# Fitting a minibinder to a Streptomyces SH3b domain

The surface this binder covers, on an SH3b domain-containing protein from Streptomyces, is built from strands and loops. It offers an acidic stretch that also holds a leucine and a proline, a loop bearing threonines and a tyrosine, and a group of aromatic side chains.

Target sequence: MITAPSAGAVTNPKCNLDEPDQTYYKIKTNNVNLRKGPATSYGSLGQLTKGTKFTYYCTKTYPTPVWWYGKVTSGAHKGVTGWVRSDYVTY

The starting binder, 83 residues long: NLTLKDIINIYKNAKSANEAVRIVYEEIKKQSPENLERLAKDLSEEIEKLKKEAGGKPTEEQQLFIAFLEPILRHVKPLLAAQ

Modelled complex:
């Protein structure tokens, strides 16, 4: 039996809190690193500028700072998934 | 009408934070714009209060609860803008 993929569910095994609806946000400031993992010890995939659109998928809530996993949907890094500090994201 | 107290109770009674989020998001979709405005204000105030209570080194449980509330507030505001 073939099961259909679940629609709208995007998560990451490092997250411990999932966003059930994909919600649209933007990057709050310039020079925000899009990281490969939920800490500054992970490498950067590039820097995001203020206003870069970001779709939030899930959170690693502890330890602080809190990290959001999501997808960049505008600008030079459009289509790239990665991690940003949640305090650099706004609606 | 969904209240901040209802959201807190959902969190406390759910089997997990992820279940609580799903329940709250379904309820938020049913709310009037007027109630969404009230929720946004109440959530903002509660998050600020919780952060002050936790101080600089929140426990894992405190941080999970704050992290549960923050995306709800951010979700409510875009819903209002979409109205």
């Amino acid at each position: 039996m073939i099961t259909a993929p679940s629609a709208g569910a995007v998560t990451n095994p490092k997250c411990n809190l999932d966003e059930p609806d994909q919600t649209y946000y933007k990057i709050k400031t310039n020079n925000v690193n899009l990281r490969k993992g939920p800490a500054t010890s992970y490498g950067s995939l590039g820097q995001l500028t203020k206003g870069t659109k970001f779709t939030y998928y899930c959170t690693k809530t502890y330890p602080t700072p809190v990290w959001w996993y999501g997808k960049v949907t505008s600008g030079a890094h459009k289509g790239v998934t990665g991690w940003v500090r949640s305090d650099y994201v706004t609606y | 009408n969904l209240t901040l107290k209802d959201i807190i109770n959902i969190y406390k009674n759910a089997k997990s934070a992820n279940e609580a989020v799903r329940i709250v998001y379904e309820e938020i979709k049913k709310q009037s714009p007027e109630n969404l405005e009230r929720l946004a204000k109440d959530l903002s105030e509660e998050i600020e209060k919780l952060k002050k209570e936790a101080g600089g080194k929140p426990t894992e449980e405190q941080q999970l609860f704050i992290a549960f509330l923050e995306p709800i507030l951010r979700h409510v505001k875009p819903l209002l803008a979409a109205q």

Binder helix 2 lies against the acidic stretch, target Leu17 to Asp21. Helix 4 runs from target Thr61 and Tyr62 to target Trp68 and Tyr91. Each mutant is made from, and compared with, the best design so far, called the template. Nothing here is measured in a lab: both structures and outcomes are computed predictions.

## 1. P58E/P71M

In the model, does P58E/P71M tighten or loosen the complex? It tightens it, and the mutant becomes the template.

In binder helix 4, Pro71 rests only on target Tyr56. Methionine keeps that contact and reaches target Leu17 through Pro20, while binder His75 gains a hydrogen bond to target Glu19. Binder loop position 58 only grazes the target either way, so the longer nonpolar side chain at 71 is the likelier, though unproven, cause.

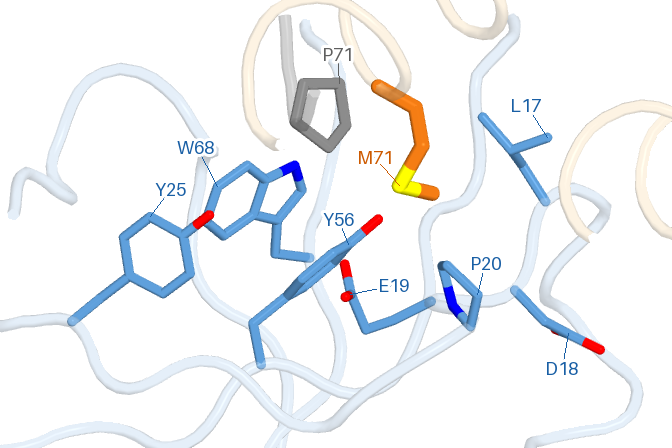
P71M, with the old side chain gray, the new one orange, and target residues including Leu17, Pro20 and Tyr56 blue. Throughout, dashed lines are the polar contacts of just the one model drawn; only those that persist from model to model count as bonds in the text.

## 2. L64I/R74P

Does L64I/R74P improve predicted binding? No, it makes it far worse.

In the template, binder Leu64 touches target Leu17, and binder Arg74 lies against target Trp68 and has a backbone hydrogen bond with target Tyr91. The mutant cannot be placed reliably. Proline lacks arginine's reach and may distort helix 4, although the branched isoleucine could also contribute.

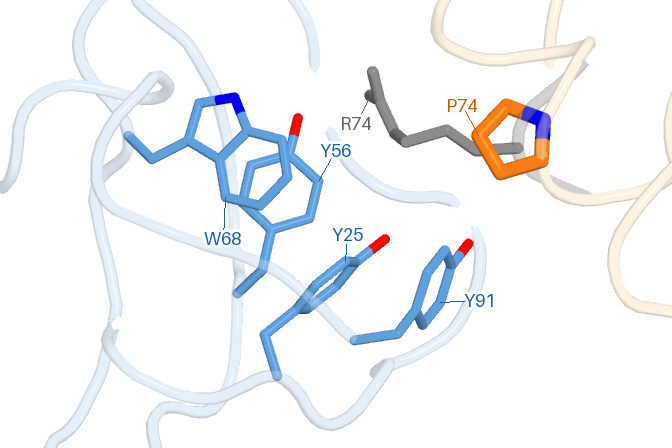
R74P laid onto the template's pose, near target Tyr25, Tyr56, Trp68 and Tyr91.

## 3. A67M/M71I

Would you regret ordering A67M/M71I? Not really: predicted binding is about the same, and the template stays.

At binder position 67, methionine adds target Thr59 and Val66 to alanine's contact with target Thr61. One turn along, isoleucine at 71 retains target Leu17 and Pro20 but gives up Asp18, Glu19 and Tyr56. A gain and a loss may be cancelling.

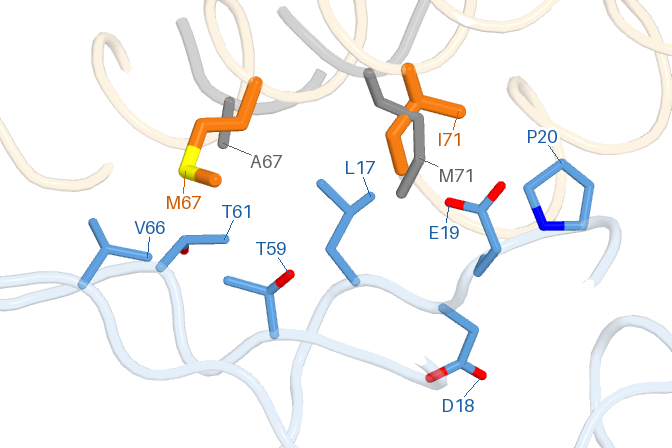
A67M and M71I among target Leu17, Pro20, Thr59, Thr61 and Val66.

## 4. N18G/T59Y

Is modelled binding increased, decreased or unchanged by N18G/T59Y? Greatly decreased.

Binder Asn18, in helix 2, hydrogen-bonds to both the backbone and the side chain of target Asp18. Glycine has no side chain to do this and tends to destabilize helices. Binder Thr59 is a loop residue that only brushes target Tyr62, which makes position 18 the stronger suspect, but the mutant has no dependable pose to inspect.

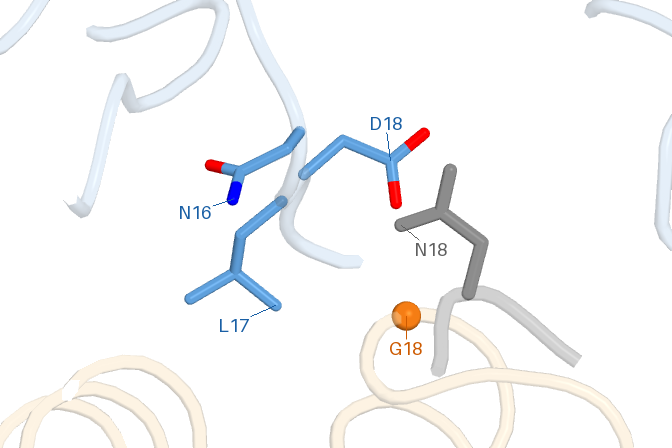
N18G beside target Asn16, Leu17 and Asp18.

## 5. E60D/L64F

Is E60D/L64F predicted to be better, worse or a tie? Worse.

The shorter binder Asp60 still meets target Tyr62, and phenylalanine at 64 adds target Asn16 and Thr61 to leucine's contact with Leu17. Yet binder Met71 and His75 both lose target Pro20. The bulky ring may nudge helix 4, gaining local contact at the expense of fit further along.

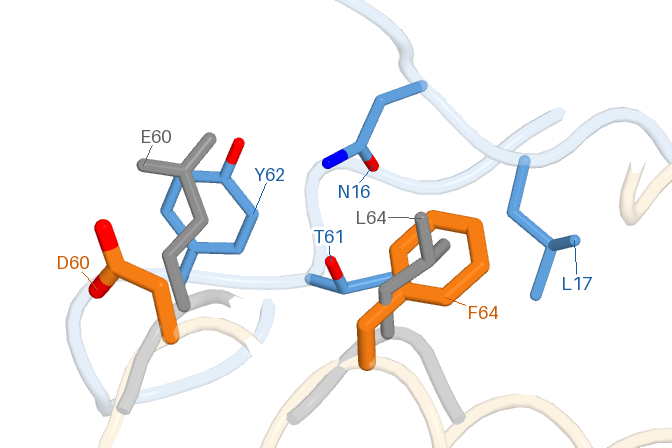
E60D and L64F with target Asn16, Leu17, Thr61 and Tyr62.

## 6. Y25K/H75M

Is Y25K/H75M expected to be a poorer binder than the template? Yes, it is.

Lysine replaces binder Tyr25's hydrogen bond to target Asp21 with a salt bridge, while methionine forfeits binder His75's hydrogen bond to target Glu19. Both still touch target Pro20, but binder Met71 no longer does. The new charge pair apparently cannot repay the loss of the rings and their hydrogen bonds.

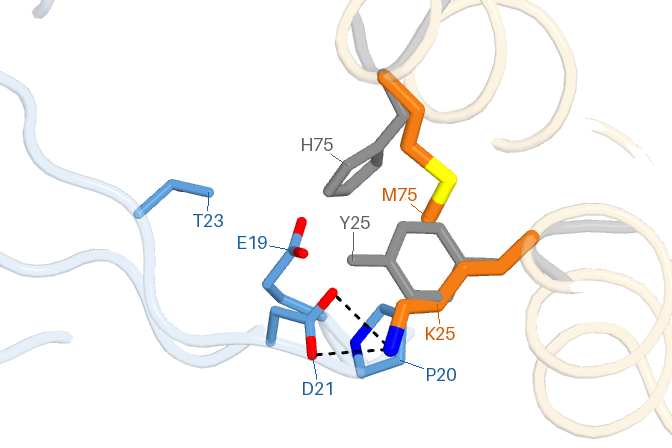
Y25K and H75M around target Glu19, Pro20 and Asp21.

## 7. A67V/H75R

Does A67V/H75R tighten or loosen the modelled complex? It tightens it greatly, and both substitutions enter the template.

Valine at binder position 67 touches target Leu17 as well as Thr61. Arginine at 75 trades histidine's contacts with target Glu19 and Pro20 for a salt bridge to target Asp21, and binder Tyr25 moves its hydrogen bond from that aspartate to Glu19. Fuller nonpolar packing and a complementary charge could both be helping.

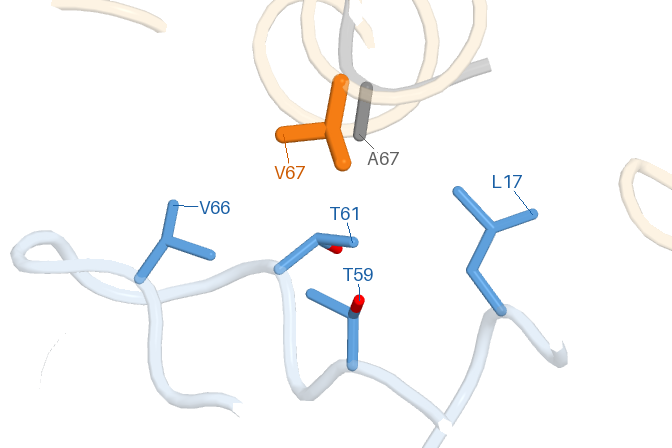
A67V facing target Leu17, Thr59, Thr61 and Val66.

## 8. Y25F/L64Q

Does Y25F/L64Q improve computed binding? No, it makes it worse.

Phenylalanine preserves binder Tyr25's packing but lacks the hydroxyl that bonds to target Glu19. Glutamine at 64 exchanges nonpolar contact with target Leu17 for a hydrogen bond to target Asn16. Either loss may matter, and a salt bridge gained between binder Lys29 and target Asp21 does not rescue the mutant.

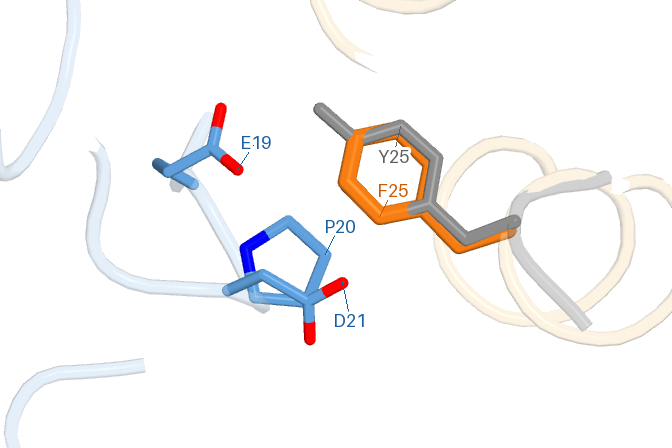
Y25F against target Glu19, Pro20 and Asp21.

## 9. N18K/M71D

Going by the prediction, would you regret ordering N18K/M71D? Probably, since modelled binding gets far worse.

No trustworthy pose emerges. Lysine might seem to suit target Asp18, but it cannot copy the hydrogen-bond geometry of binder Asn18. Aspartate at 71 puts a negative charge where methionine lies against target Leu17 and Tyr56, close to the acidic stretch. Either could be costly.

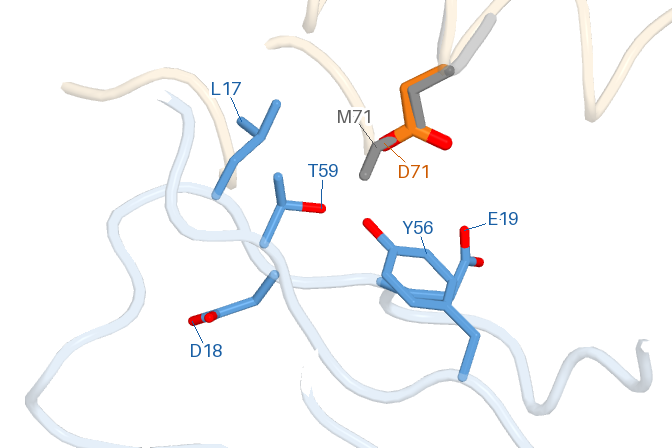
M71D laid onto the template's pose, near target Leu17, Asp18, Glu19 and Tyr56.

## 10. N18L/L64R

Does N18L/L64R leave predicted binding increased, decreased or unchanged? Sharply decreased.

Leucine is close to binder Asn18 in size, but its side chain cannot hydrogen-bond to target Asp18. Arginine at 64 brings a long, charged group to the nonpolar contact with target Leu17. Both look mismatched, though the model cannot settle on a pose that would show it.

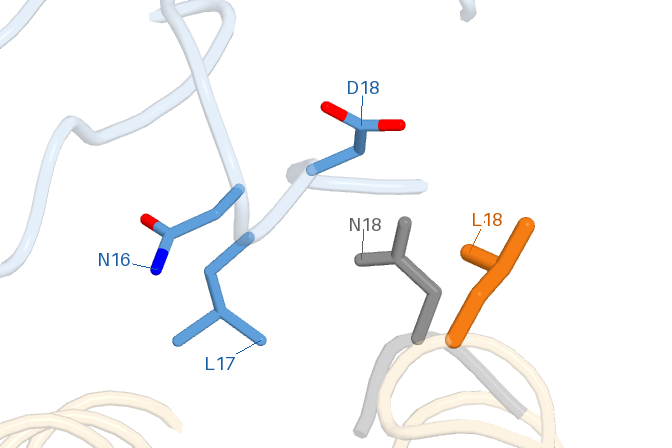
N18L laid onto the template's pose, beside target Asn16, Leu17 and Asp18.

## 11. E70T/R75H

Better, worse or a tie: how does E70T/R75H fare in the model? Far worse.

Returning binder position 75 to histidine removes the salt bridge and leaves only a glancing contact with target Asp21. Position 70 has no lasting target contact as either residue. This supports a role for Arg75, although threonine, a poor helix former, may also weaken helix 4.

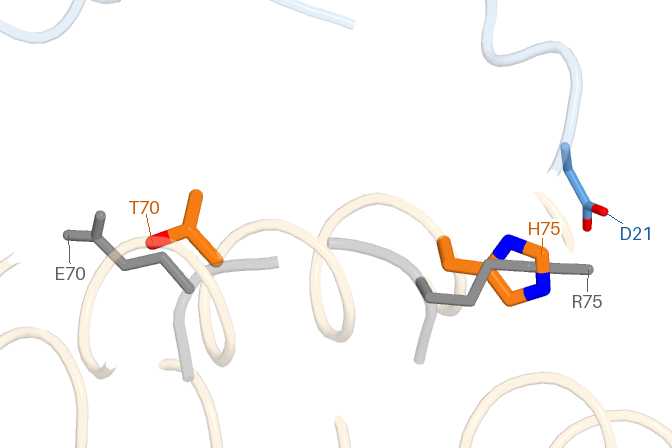
E70T and R75H, shown with target Asp21.

## 12. N18F/R22M

Is N18F/R22M a poorer predicted binder than the template? Yes, much poorer.

Phenylalanine at binder position 18 spreads over target Asp18, Glu19 and Pro20 but loses asparagine's hydrogen bonds. Methionine at 22 keeps arginine's contact with target Pro20 while removing a positive charge near the acidic stretch. Extra packing seems a poor exchange for that polar chemistry.

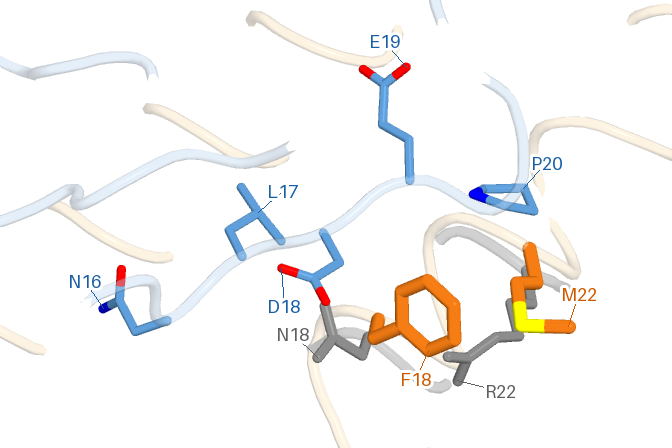
N18F and R22M along target Asn16 through Pro20.

## 13. N18I/E60D

Is the computed complex tighter or looser with N18I/E60D? Much looser.

Binder Ile18 touches target Asn16, Leu17 and Asp18 without hydrogen bonding, and a new salt bridge from binder Arg22 to target Asp18 does not make up the difference. Binder Asp60 holds on to target Tyr62, but binder Gln63 loses it. The repeated setbacks on replacing Asn18 suggest that its amide matters.

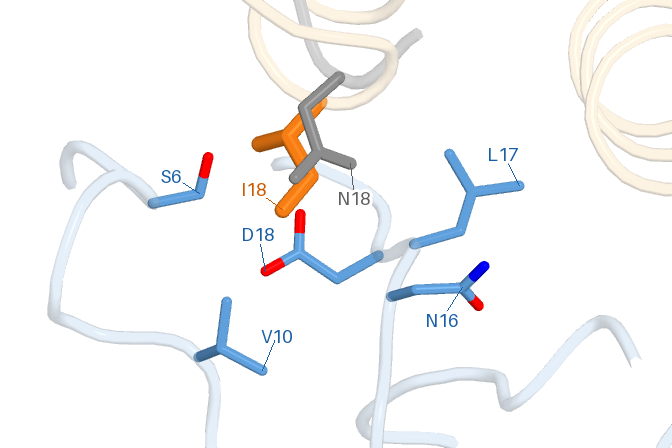
N18I near target Asn16, Leu17 and Asp18.

## 14. E60L/Q63V

Is E60L/Q63V expected to improve binding? No, it is predicted to make it far worse.

Early in helix 4, binder Glu60 leans on target Tyr62, and binder Gln63 spans target Thr61, Tyr62 and Thr64. The mutant's placement is uncertain. Short, branched valine probably cannot reach across this loop as glutamine does, though leucine may share the blame.

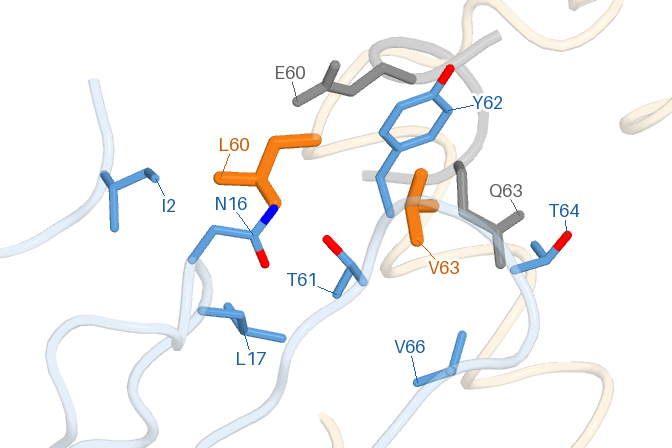
E60L and Q63V by target Thr61, Tyr62, Thr64 and Val66.

## 15. F68V/R74E

Is F68V/R74E an order you would regret? Probably: predicted binding falls steeply.

Binder Arg74 lies against target Tyr25 and Trp68 and has a backbone hydrogen bond with target Tyr91. Glutamate merely skims Tyr91, plausibly because aromatic faces favor a long cation over a shorter anion. Valine at 68 makes more contact with target Leu17 than phenylalanine does, but losing the ring could disturb the binder's own packing.

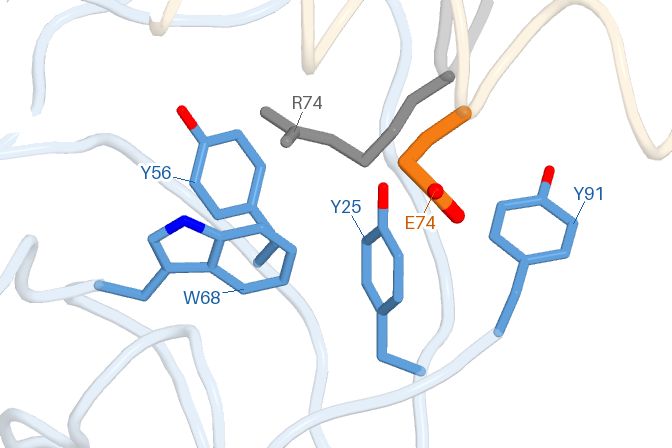
R74E among target Tyr25, Tyr56, Trp68 and Tyr91.

## 16. E26R/E58P

With E26R/E58P, is computed binding increased, decreased or unchanged? Increased, so this mutant becomes the template.

Binder position 26, in helix 2, has no persistent target contact before or after, and the restored Pro58 only grazes target Tyr62 and Thr64. Direct contacts therefore do not explain the gain. A more positive binder may suit the acidic stretch, and binder Lys29 does gain a salt bridge to target Asp21.

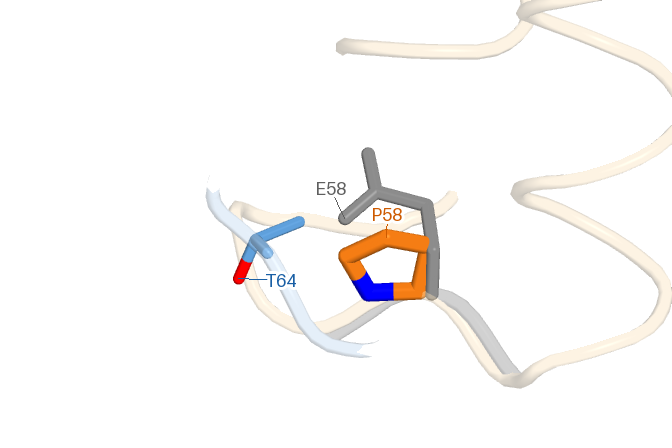
E58P near target Thr64.

## 17. R22Y/E60L

Would you tag R22Y/E60L as better, worse or a tie? The prediction is worse.

Binder Arg22 hardly reaches target Pro20, whereas tyrosine contacts both it and target Ser6. Leucine at 60 still meets target Tyr62, but binder Gln63 loses target Thr61. That loss, or the missing charges, may outweigh the added packing. The milder decline also hints that Q63V mattered in mutant 14, though the templates differ.

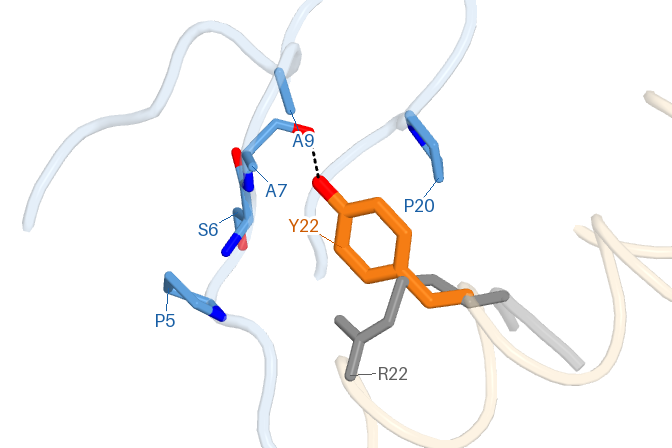
R22Y with target residues including Ser6 and Pro20.

## 18. V21A/P78I

Is V21A/P78I modelled as a poorer binder than the template? No, as a better one, and it is carried forward.

Binder position 21 still touches target Pro20, and 78 still touches target Tyr91. Around them, binder Phe68, Met71 and Lys77 gain target Leu17, Pro20 and Tyr91 respectively, while some contacts lapse, including binder Arg74's backbone hydrogen bond. A smaller side chain in helix 2 and the removal of a proline from helix 4 may let the helices settle differently.

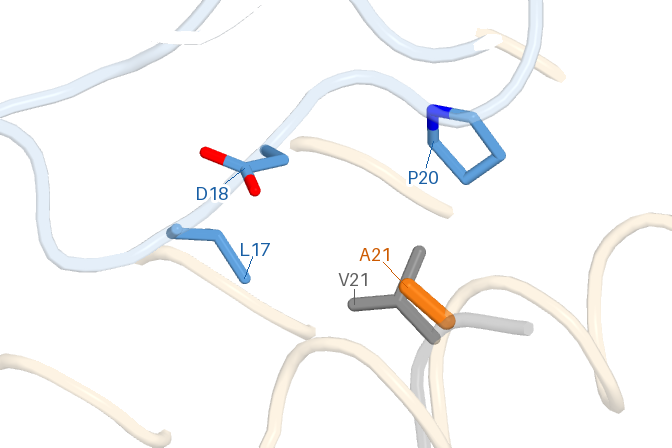
V21A beside target Leu17, Asp18 and Pro20.

## 19. A21G/Q63K

Does A21G/Q63K tighten or loosen the predicted complex? It loosens it greatly, and the template stands.

Binder Ala21 rests on target Pro20, while binder Gln63 hydrogen-bonds to the backbone of target Thr61 and touches Tyr62. Glycine removes the methyl group and may make helix 2 less stable, and lysine may not reproduce the amide's fit. Without a reliable pose, both remain inferences.

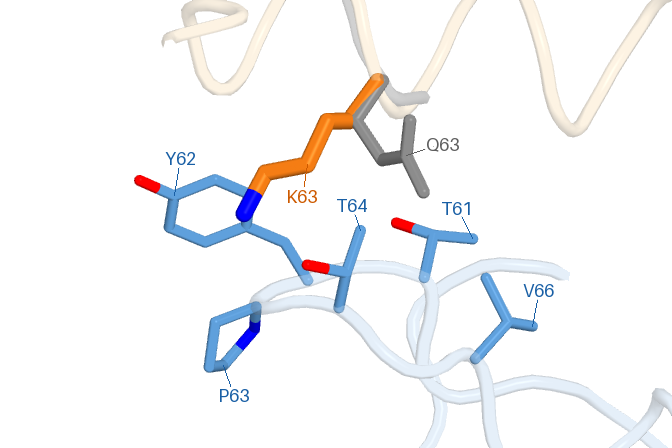
Q63K laid onto the template's pose, near target Thr61, Tyr62 and Thr64.

## What this target wants from a binder

The best design overall is mutant 18: NLTLKDIINIYKNAKSANEAARIVYREIKKQSPENLERLAKDLSEEIEKLKKEAGGKPTEEQQLFIVFLEMILRRVKILLAAQ

It carries V21A/E26R/A67V/P71M/H75R/P78I, has a confidently modelled interface, and is predicted to bind far better than the start.

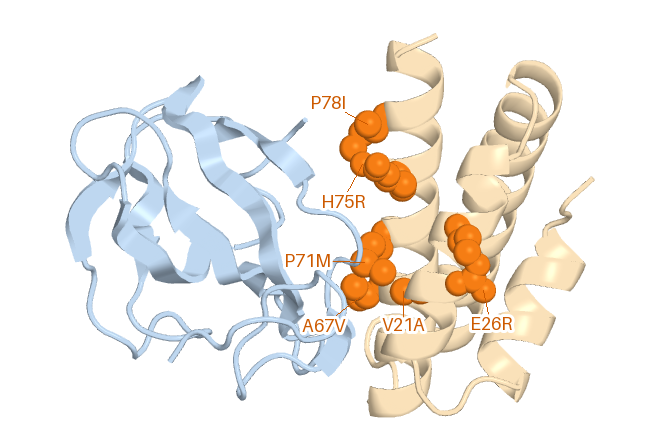
The final complex, with the target pale blue, the binder pale orange, and side chains that differ from the start as orange spheres.

Because substitutions come in pairs, preferences at single positions are inferred. Along the target's acidic stretch, the predictions favor hydrogen bonding and positive charge: binder Asn18 for target Asp18, binder Tyr25 for target Glu19, and binder Lys29 and Arg75 for target Asp21.

Around target Leu17, Pro20 and Thr61, they favor nonpolar side chains of fitting size, namely binder Ala21, Leu64, Val67, Phe68 and Met71, with Met67 and Ile71 together tying on an earlier template. Binder Glu60 and Gln63 suit the loop at target Tyr62. At the aromatic end, binder Arg74 covers target Tyr25 and Trp68, and binder Lys77 and Ile78 meet target Tyr91.

The predictions disfavor mutants that replace binder Asn18, Gln63 or Arg74, introduce glycine or proline into the contacting helices, or put polar or charged groups at 64 or 71. Nor do they reward bulk alone: mutants with a new aromatic ring at 18, 22 or 64 touch more of the target there and still fare worse.